# Nanobody contacts with a fasciclin domain from Dyella

The target was a fasciclin domain-containing protein from Dyella, and the sequence used may represent a single domain of it. The site centred on a largely hydrophobic surface of β-strands, bordered by helices and loops.

Target sequence: MITQVNNHKSHYTLVDLIDSSGPFTILRRALDIAGLSVMLSASGPYTLFAPNDRAFAKLPKGTVEHWLRAENRSDLLSVLKYHIFPGLASSADVGTMSHPKMLQGQATFITKEGDRIRIDGSNLIGVDMVSSNGVIHMIDTVMQPWHE

Starting nanobody: EVQLVESGGGLVQAGDSLRLSCTASGRTRSLAFTAWFRQAPGKEREFVSVINWGGGSTDYADSVRGRFSISADSAKNTVYLQMNSLKPEDTAVYYCAVSLFRILGSLRDYEYYFHWGQGTQVTVSS

The two are predicted to dock like this:
């Protein structure tokens, strides 16, 4: 049994931590609409590279609205899974990776220069928010799966 | 969950001092940074000061450097802002905020703080 450290009260999940602040409101809605909130509440471990609301605002006008329509649900799911690494990766772990395979199926590209860590060119700006079922790293742009 | 309660605000005269307190409760073992921000009527919320719980390092906005001092009492989960030589320009609602993330960007950017108090009014009359 691996639960000796966890014999206290309920632990906050990845979804609970996203909910506990104001800066992830678009991500939270997108996860619900895509049907990923259940997985992120009940399963794991996962590492979530979480764009904040400002990151979504950098997208071309109408992009989020496009993804939230029912006919575009598979695109939304693909984008969101591209932000989820299946496993625990602290910021130190991420700094040793080069091409981690995301839950969506494609690899992202990690670069590190001093303390600066980027995933697909997105900067990790807040790191190592640990939950009961994973880790959250905040990023400053929305990553998109590549084609072909 | 982290809850923050500010206290110590009030109406004072220019040149007076005040000490603000910010007491954290709940999930406080994860606190990395506590910052003070302020918002004057008709203005944007601006950075005042920050303290790092781990190393005790501090930073201040230029407008308050030398007059304000931030400190922490880890036993009480409380951060203090000592405000000396108050000016009418210091009139604002003062907010404390905490980050559970280790911030790799600017500690002065309010977007990296997820938990905020409700604010305490400081009014400095001439």

Residues are numbered sequentially along each chain, without an antibody numbering scheme. The binder initially made most of its contacts through its third complementarity-determining region (CDR3), which lay along target residues Leu124 to Met129, while CDR1 reached target Tyr12. All structures and changes in binding were computed, and none was measured experimentally. Each round introduced mutations into the parent sequence, meaning the best design up to that point.

## CDR3 and the surface around target Ile125, Met138 and Arg54

Round 1 introduced G105S+Y112L. Binder Gly105 only grazed target Ile125, while Tyr112 rested against it. The pair was predicted to be beneficial and entered the parent sequence. Ser105 now packed against Ile125, and Leu112 touched both Ile125 and target Met138. A little more bulk at 105 and an aliphatic side chain at 112 may have fitted this nonpolar patch more closely, although their contributions could not be separated.

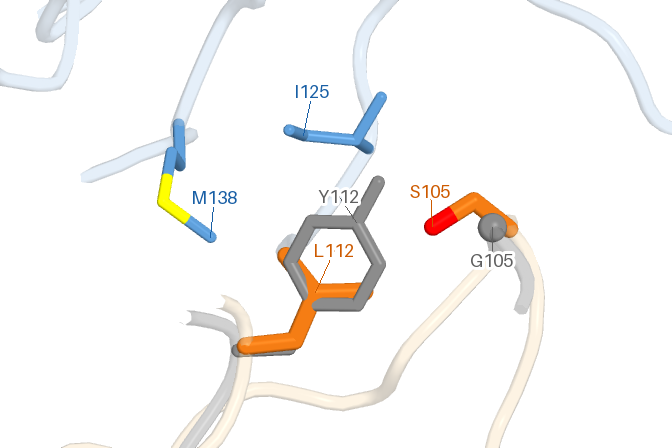
Y112L and G105S beside target Ile125 and Met138, with old side chains in gray, new ones in orange and target residues in blue. Dashes in these pictures mark polar contacts in a single prediction; some don't hold up in repeat predictions, and the text doesn't count them.

In round 2, F101T+E111Q altered two different kinds of contact. Binder Phe101 lay among target Phe24, Gly126, Val127, Met129, Ile136, His137 and Met138, and Glu111 formed a salt bridge with target Arg54. The prediction was strongly deleterious, and the variant was discarded. It could not be placed reliably on the target. Threonine was probably too small and polar to replace the ring, and glutamine lacked the charge to pair with arginine.

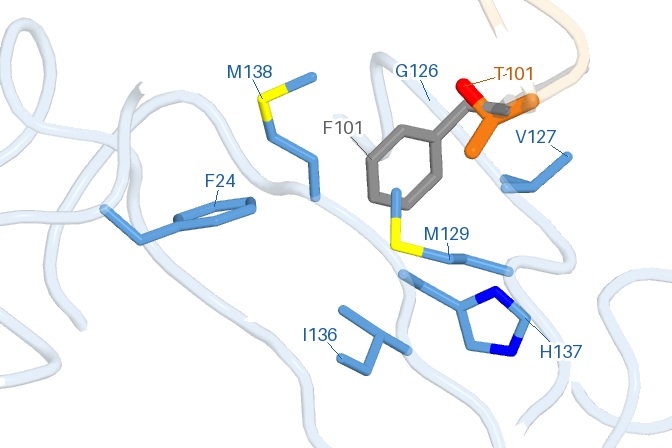
F101T with target Phe24, Gly126, Val127, Met129, Ile136, His137 and Met138.

Round 3 tested S105D+D109G, where binder Ser105 touched target Ile125 and Asp109 made a salt bridge with target Arg54. These mutations were predicted to be deleterious and were not kept. Asp105 still met Ile125, but Gly109 had no stable partner. Binder Leu112 also lost target Met138, while Arg29 gained target Asn6. Either the missing salt bridge or a carboxylate beside a nonpolar side chain could have been responsible.

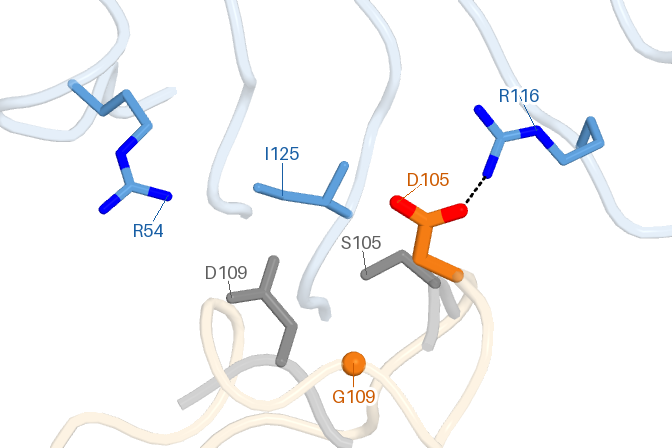
S105D and D109G with target Arg54, Arg116 and Ile125.

R29K+E111P followed in round 4. Binder Arg29 had no persistent contact, whereas Glu111 both packed against target Arg54 and paired with its charge. A deleterious effect was predicted, so the parent sequence stood. Lys29 remained free, and Pro111 touched Arg54 without a salt bridge. Loss of the charge pair was a plausible cause, perhaps compounded by proline's restriction of the backbone.

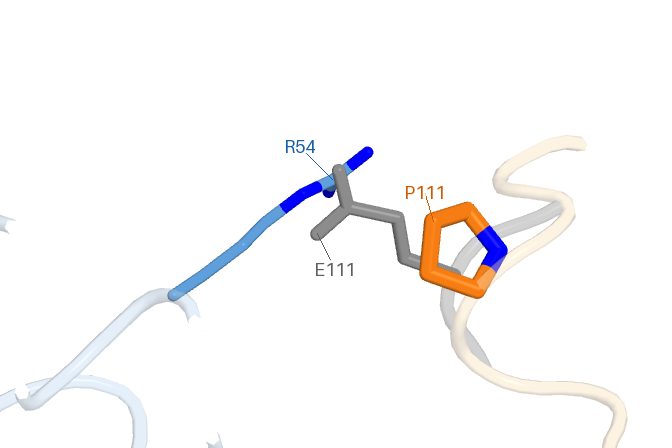
E111P beside target Arg54.

## CDR3 along the target strand and the neighbouring helix

Round 5 combined R102S+L112Y. Binder Arg102 lay against target Val127, shared a backbone hydrogen bond with it, hydrogen-bonded to Ser91 and formed a salt bridge with Asp128. Binder Leu112 touched target Ile125 and Met138. The combination was predicted to be deleterious and was dropped. No dependable binding geometry emerged. Serine was presumably too short to maintain arginine's interactions, and restoring tyrosine may have undone part of the first round's gain.

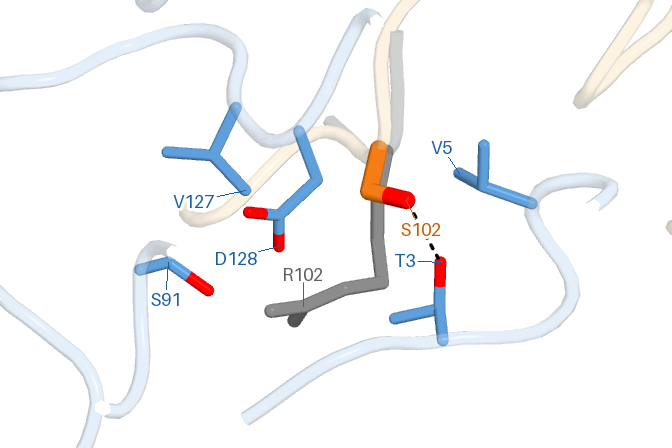
R102S with target residues including Ser91, Val127 and Asp128.

In round 6, the mutations were I103P+S105Y+H115Y. Binder Ile103 brushed target Ile125 and Gly126, Ser105 contacted Ile125, and His115 lay against target Ser20 and hydrogen-bonded to its backbone. This set was predicted to be deleterious and was not retained. Its placement was too uncertain to assign contacts. Proline lacks the amide hydrogen used in strand pairing, and either tyrosine might have crowded its surroundings, but no single cause was isolated.

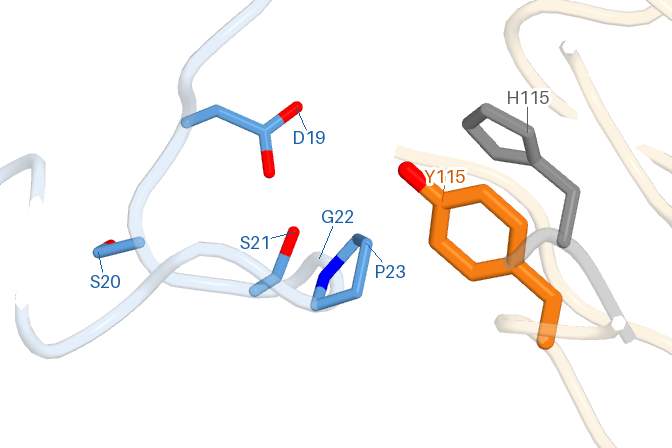
H115Y beside the target segment from Asp19 to Pro23.

Round 7 made L100F+I103R, replacing a leucine that contacted target Met129 and the isoleucine that skimmed Ile125 and Gly126. Predicted to be beneficial, both were carried forward. Phe100 kept the Met129 contact, while Arg103 formed a salt bridge with target Asp115 and met Val127 through packing and a backbone hydrogen bond. Binder Arg102 now leaned on target Asp128, giving up its Ser91 bond and Val127 packing, and Phe101 lost target His137. The new charge pair and backbone pairing offered a likely explanation, although an aromatic ring against methionine may also have helped.

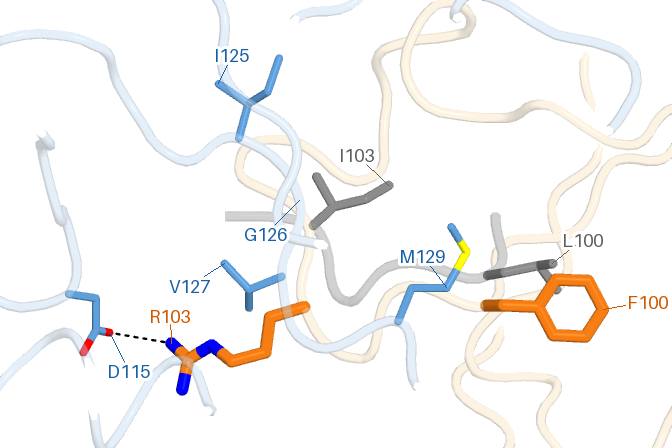
I103R and L100F with target Asp115, Ile125, Gly126, Val127 and Met129.

Round 8 examined S105A+F114K. Binder Ser105 by now had a backbone hydrogen bond to target Ile125 as well as packing there, and Phe114 covered target Gly22, Pro23 and Met138. The change was predicted to be neutral, leaving the parent sequence in place. The binder shifted, with Ala105 preserving both interactions and Lys114 keeping Pro23 while forming a salt bridge with target Asp19. Binder Asp109 paired with target Arg54 and Phe101 regained His137, but binder Glu1 approached the like-charged Asp19. The new attractions may have roughly offset that repulsion and the lost packing.

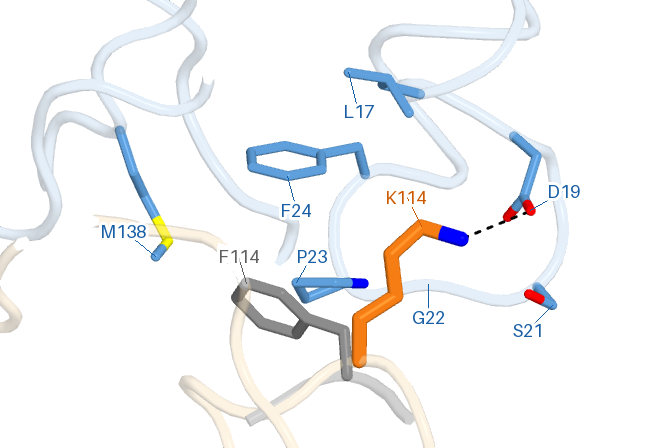
F114K with target residues including Asp19, Gly22, Pro23 and Met138.

F101G+L104N+F114I made up round 9. Binder Phe101 sat against target Gly126, Val127, Met129, Ile136 and Met138, Leu104 lightly touched Ile125 and Gly126, and Phe114 contacted Gly22, Pro23 and Met138. The variant was predicted to be strongly deleterious and was rejected. No reliable complex was obtained. As in round 2, removal of the Phe101 ring from its hydrophobic seat was the likeliest cause, though other mutations accompanied it both times.

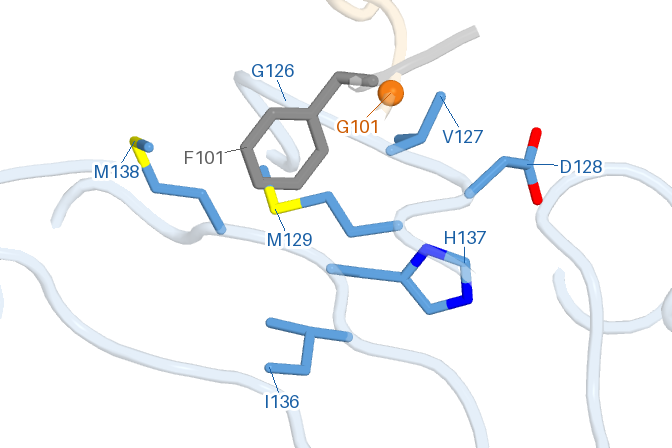
F101G with target Gly126 to Met129 and Ile136 to Met138.

## CDR1, CDR2 and the flanks of the CDR3 interface

Round 10 introduced G55S alone, at a CDR2 position with no stable target contact. It was predicted to be beneficial and joined the parent sequence. Ser55 made no stable contact either, so the interface did not explain the gain. Replacing a flexible glycine may have steadied the loop.

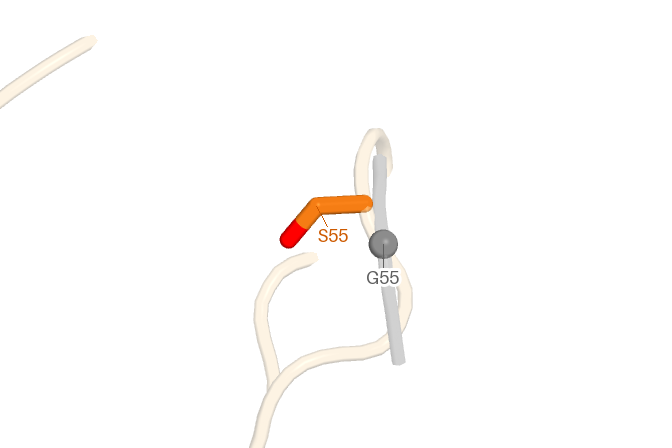
G55S, with no target residue near enough to be drawn.

In round 11, S30L+R102S changed binder Ser30, which had no regular partner, and Arg102, which packed against target Asp128 and bonded to the Val127 backbone. The predicted effect was deleterious, and the variant was set aside. Leu30 reached target Tyr12 and Leu17, and binder Phe100 gained target Ser20 and Ser21. Ser102 retained both earlier contacts and added a hydrogen bond to the Asp128 backbone. These gains did not account for the outcome, which might have reflected the loss of a long, positive side chain near Asp128.

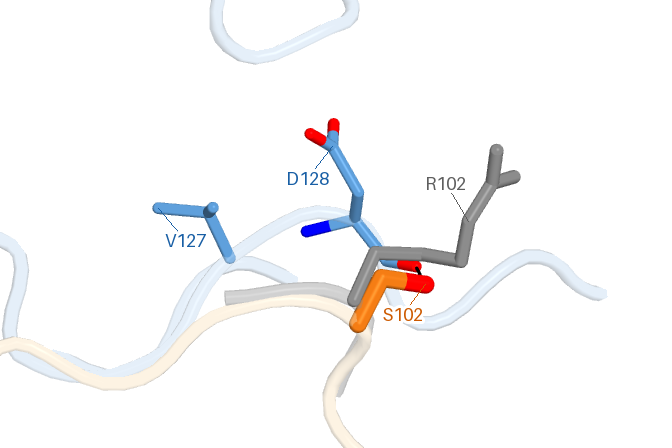
R102S beside target Val127 and Asp128.

Round 12 tested S30L+N52R+G54A, all at binder positions without lasting target contacts. Together they were predicted to be deleterious, and the parent sequence was unchanged. In a shifted complex, Leu30 again met target Tyr12 and Leu17, while binder Arg27 gained target Ser20 and Phe100 gained Ser21. Arg52 and Ala54 did not engage the target. The contacts revealed no clear penalty, although the CDR2 mutations could have disturbed that loop's shape.

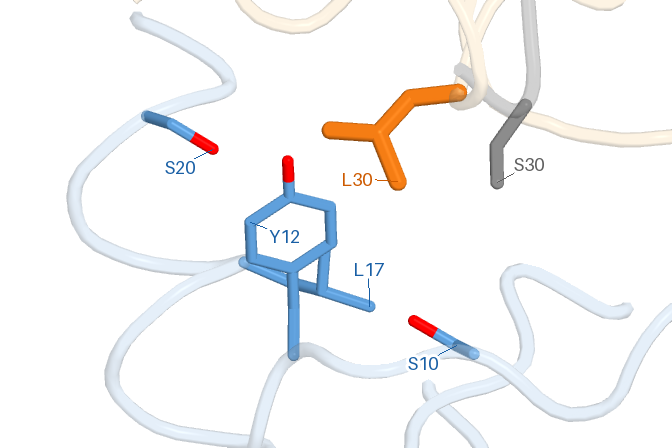
S30L with target Ser10, Tyr12, Leu17 and Ser20, the old binder superimposed on the new pose.

Round 13 introduced S30L+F33I+R108S, likewise replacing binder residues that had no consistent contact. This combination was predicted to be beneficial and became the parent sequence. The binder shifted, and Leu30 packed against target Tyr12 and Leu17, while Ile33 and Ser108 remained unengaged. Binder Phe100 gained target Ser21, and Phe114 lost Gly22. Leucine suited this nonpolar patch chemically, but the same contacts had appeared in two deleterious variants, so the outcome apparently depended on the accompanying mutations.

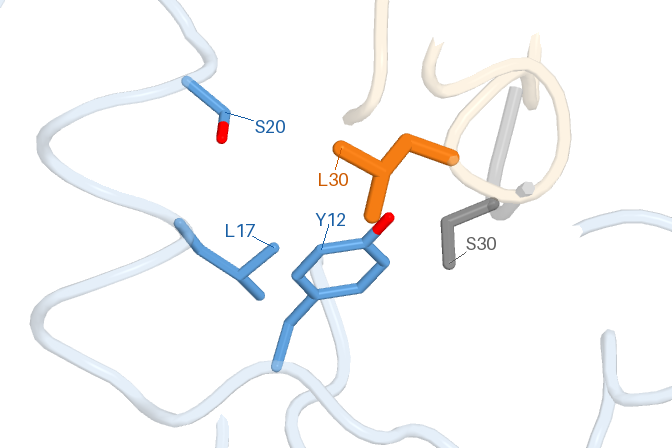
S30L with target Tyr12, Leu17 and Ser20, the old binder overlaid on the new pose.

In round 14, L31I changed a CDR1 residue that made no sustained contact with the target. A beneficial effect was predicted, and the mutation was kept. Ile31 also lacked a partner, leaving the result unexplained by contacts. Its β-branched side chain may have favoured a useful loop conformation beside binder Leu30.

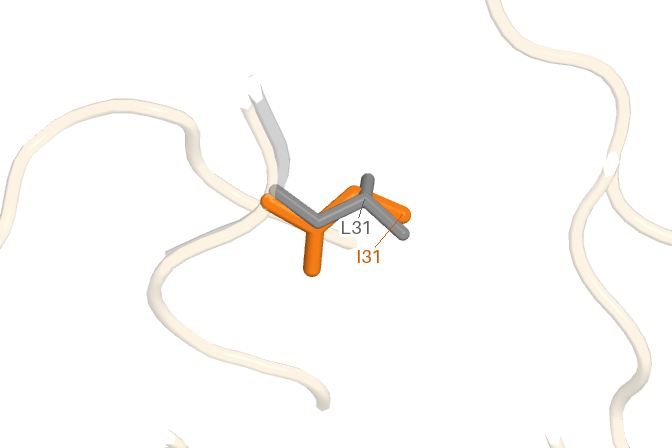
L31I, with no target residue within drawing distance.

Round 15 combined R27Y+R102K+L112G. Binder Arg27 rested on target Tyr12, Arg102 contacted Asp128 and Val130 and bonded to the Val127 backbone, and Leu112 touched Ile125. The mutations were predicted to be deleterious and were not adopted. Tyr27 kept Tyr12 and Lys102 kept Val127 and Asp128, but Val130 was released and Gly112 had no stable contact. Binder Phe100 and His115 lost target Ser21, while Phe114 gained it and Glu111 packed against target Arg54. Reduced packing against Ile125 and Val130 and the lost His115 hydrogen bond probably contributed.

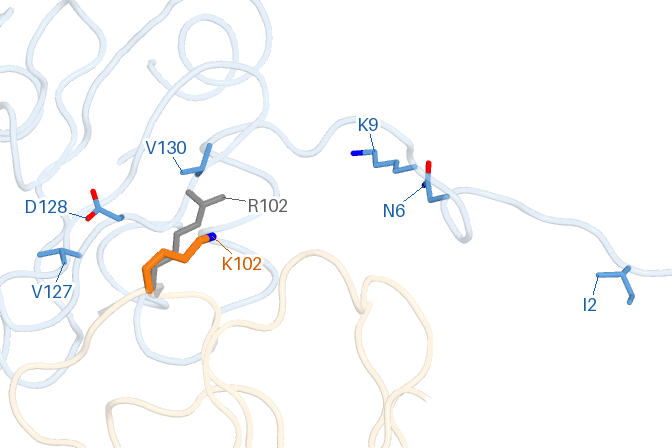
R102K with target residues including Val127, Asp128 and Val130.

## The interface as a whole

The best design came from round 14 and carried S30L+L31I+F33I+G55S+L100F+I103R+G105S+R108S+Y112L. Together these mutations were predicted to be strongly beneficial relative to the starting nanobody, and the interface was modelled with confidence.

Final sequence: EVQLVESGGGLVQAGDSLRLSCTASGRTRLIAITAWFRQAPGKEREFVSVINWGSGSTDYADSVRGRFSISADSAKNTVYLQMNSLKPEDTAVYYCAVSFFRRLSSLSDYELYFHWGQGTQVTVSS

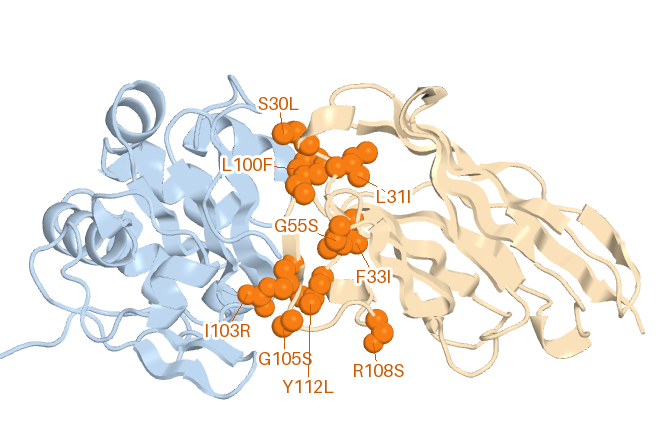
The final complex, with the target in pale blue, the binder in pale orange and side chains that differ from the start as orange spheres.

The predictions favoured a CDR3 that seated Phe101 in the hydrophobic surface around target Met129, Ile136 and Met138 and paired its backbone with target Val127 and Ile125. They favoured arginine at binder position 102, beside target Asp128, and at 103, which first reached target Asp115 and in the final model bonded to Ser91. Around this core, the preferred binder had Phe100 against target Met129, a small uncharged residue at 105 and Leu112 against Ile125, acidic Glu111 opposite Arg54, and His115 beside Ser20 and Ser21. Position 114 accepted phenylalanine or, alongside Ala105, lysine. Binder Leu30 covered target Tyr12 and Leu17 but was favoured only together with Ile33 and Ser108, whereas Ser55 and Ile31 each helped without a stable contact.

The predictions weighed most heavily against variants lacking Phe101. They also disfavoured combinations that replaced binder Arg102, removed an acidic partner of target Arg54, put proline at 103 or 111, or stripped the side chain from 112, although none of these changes was tested alone.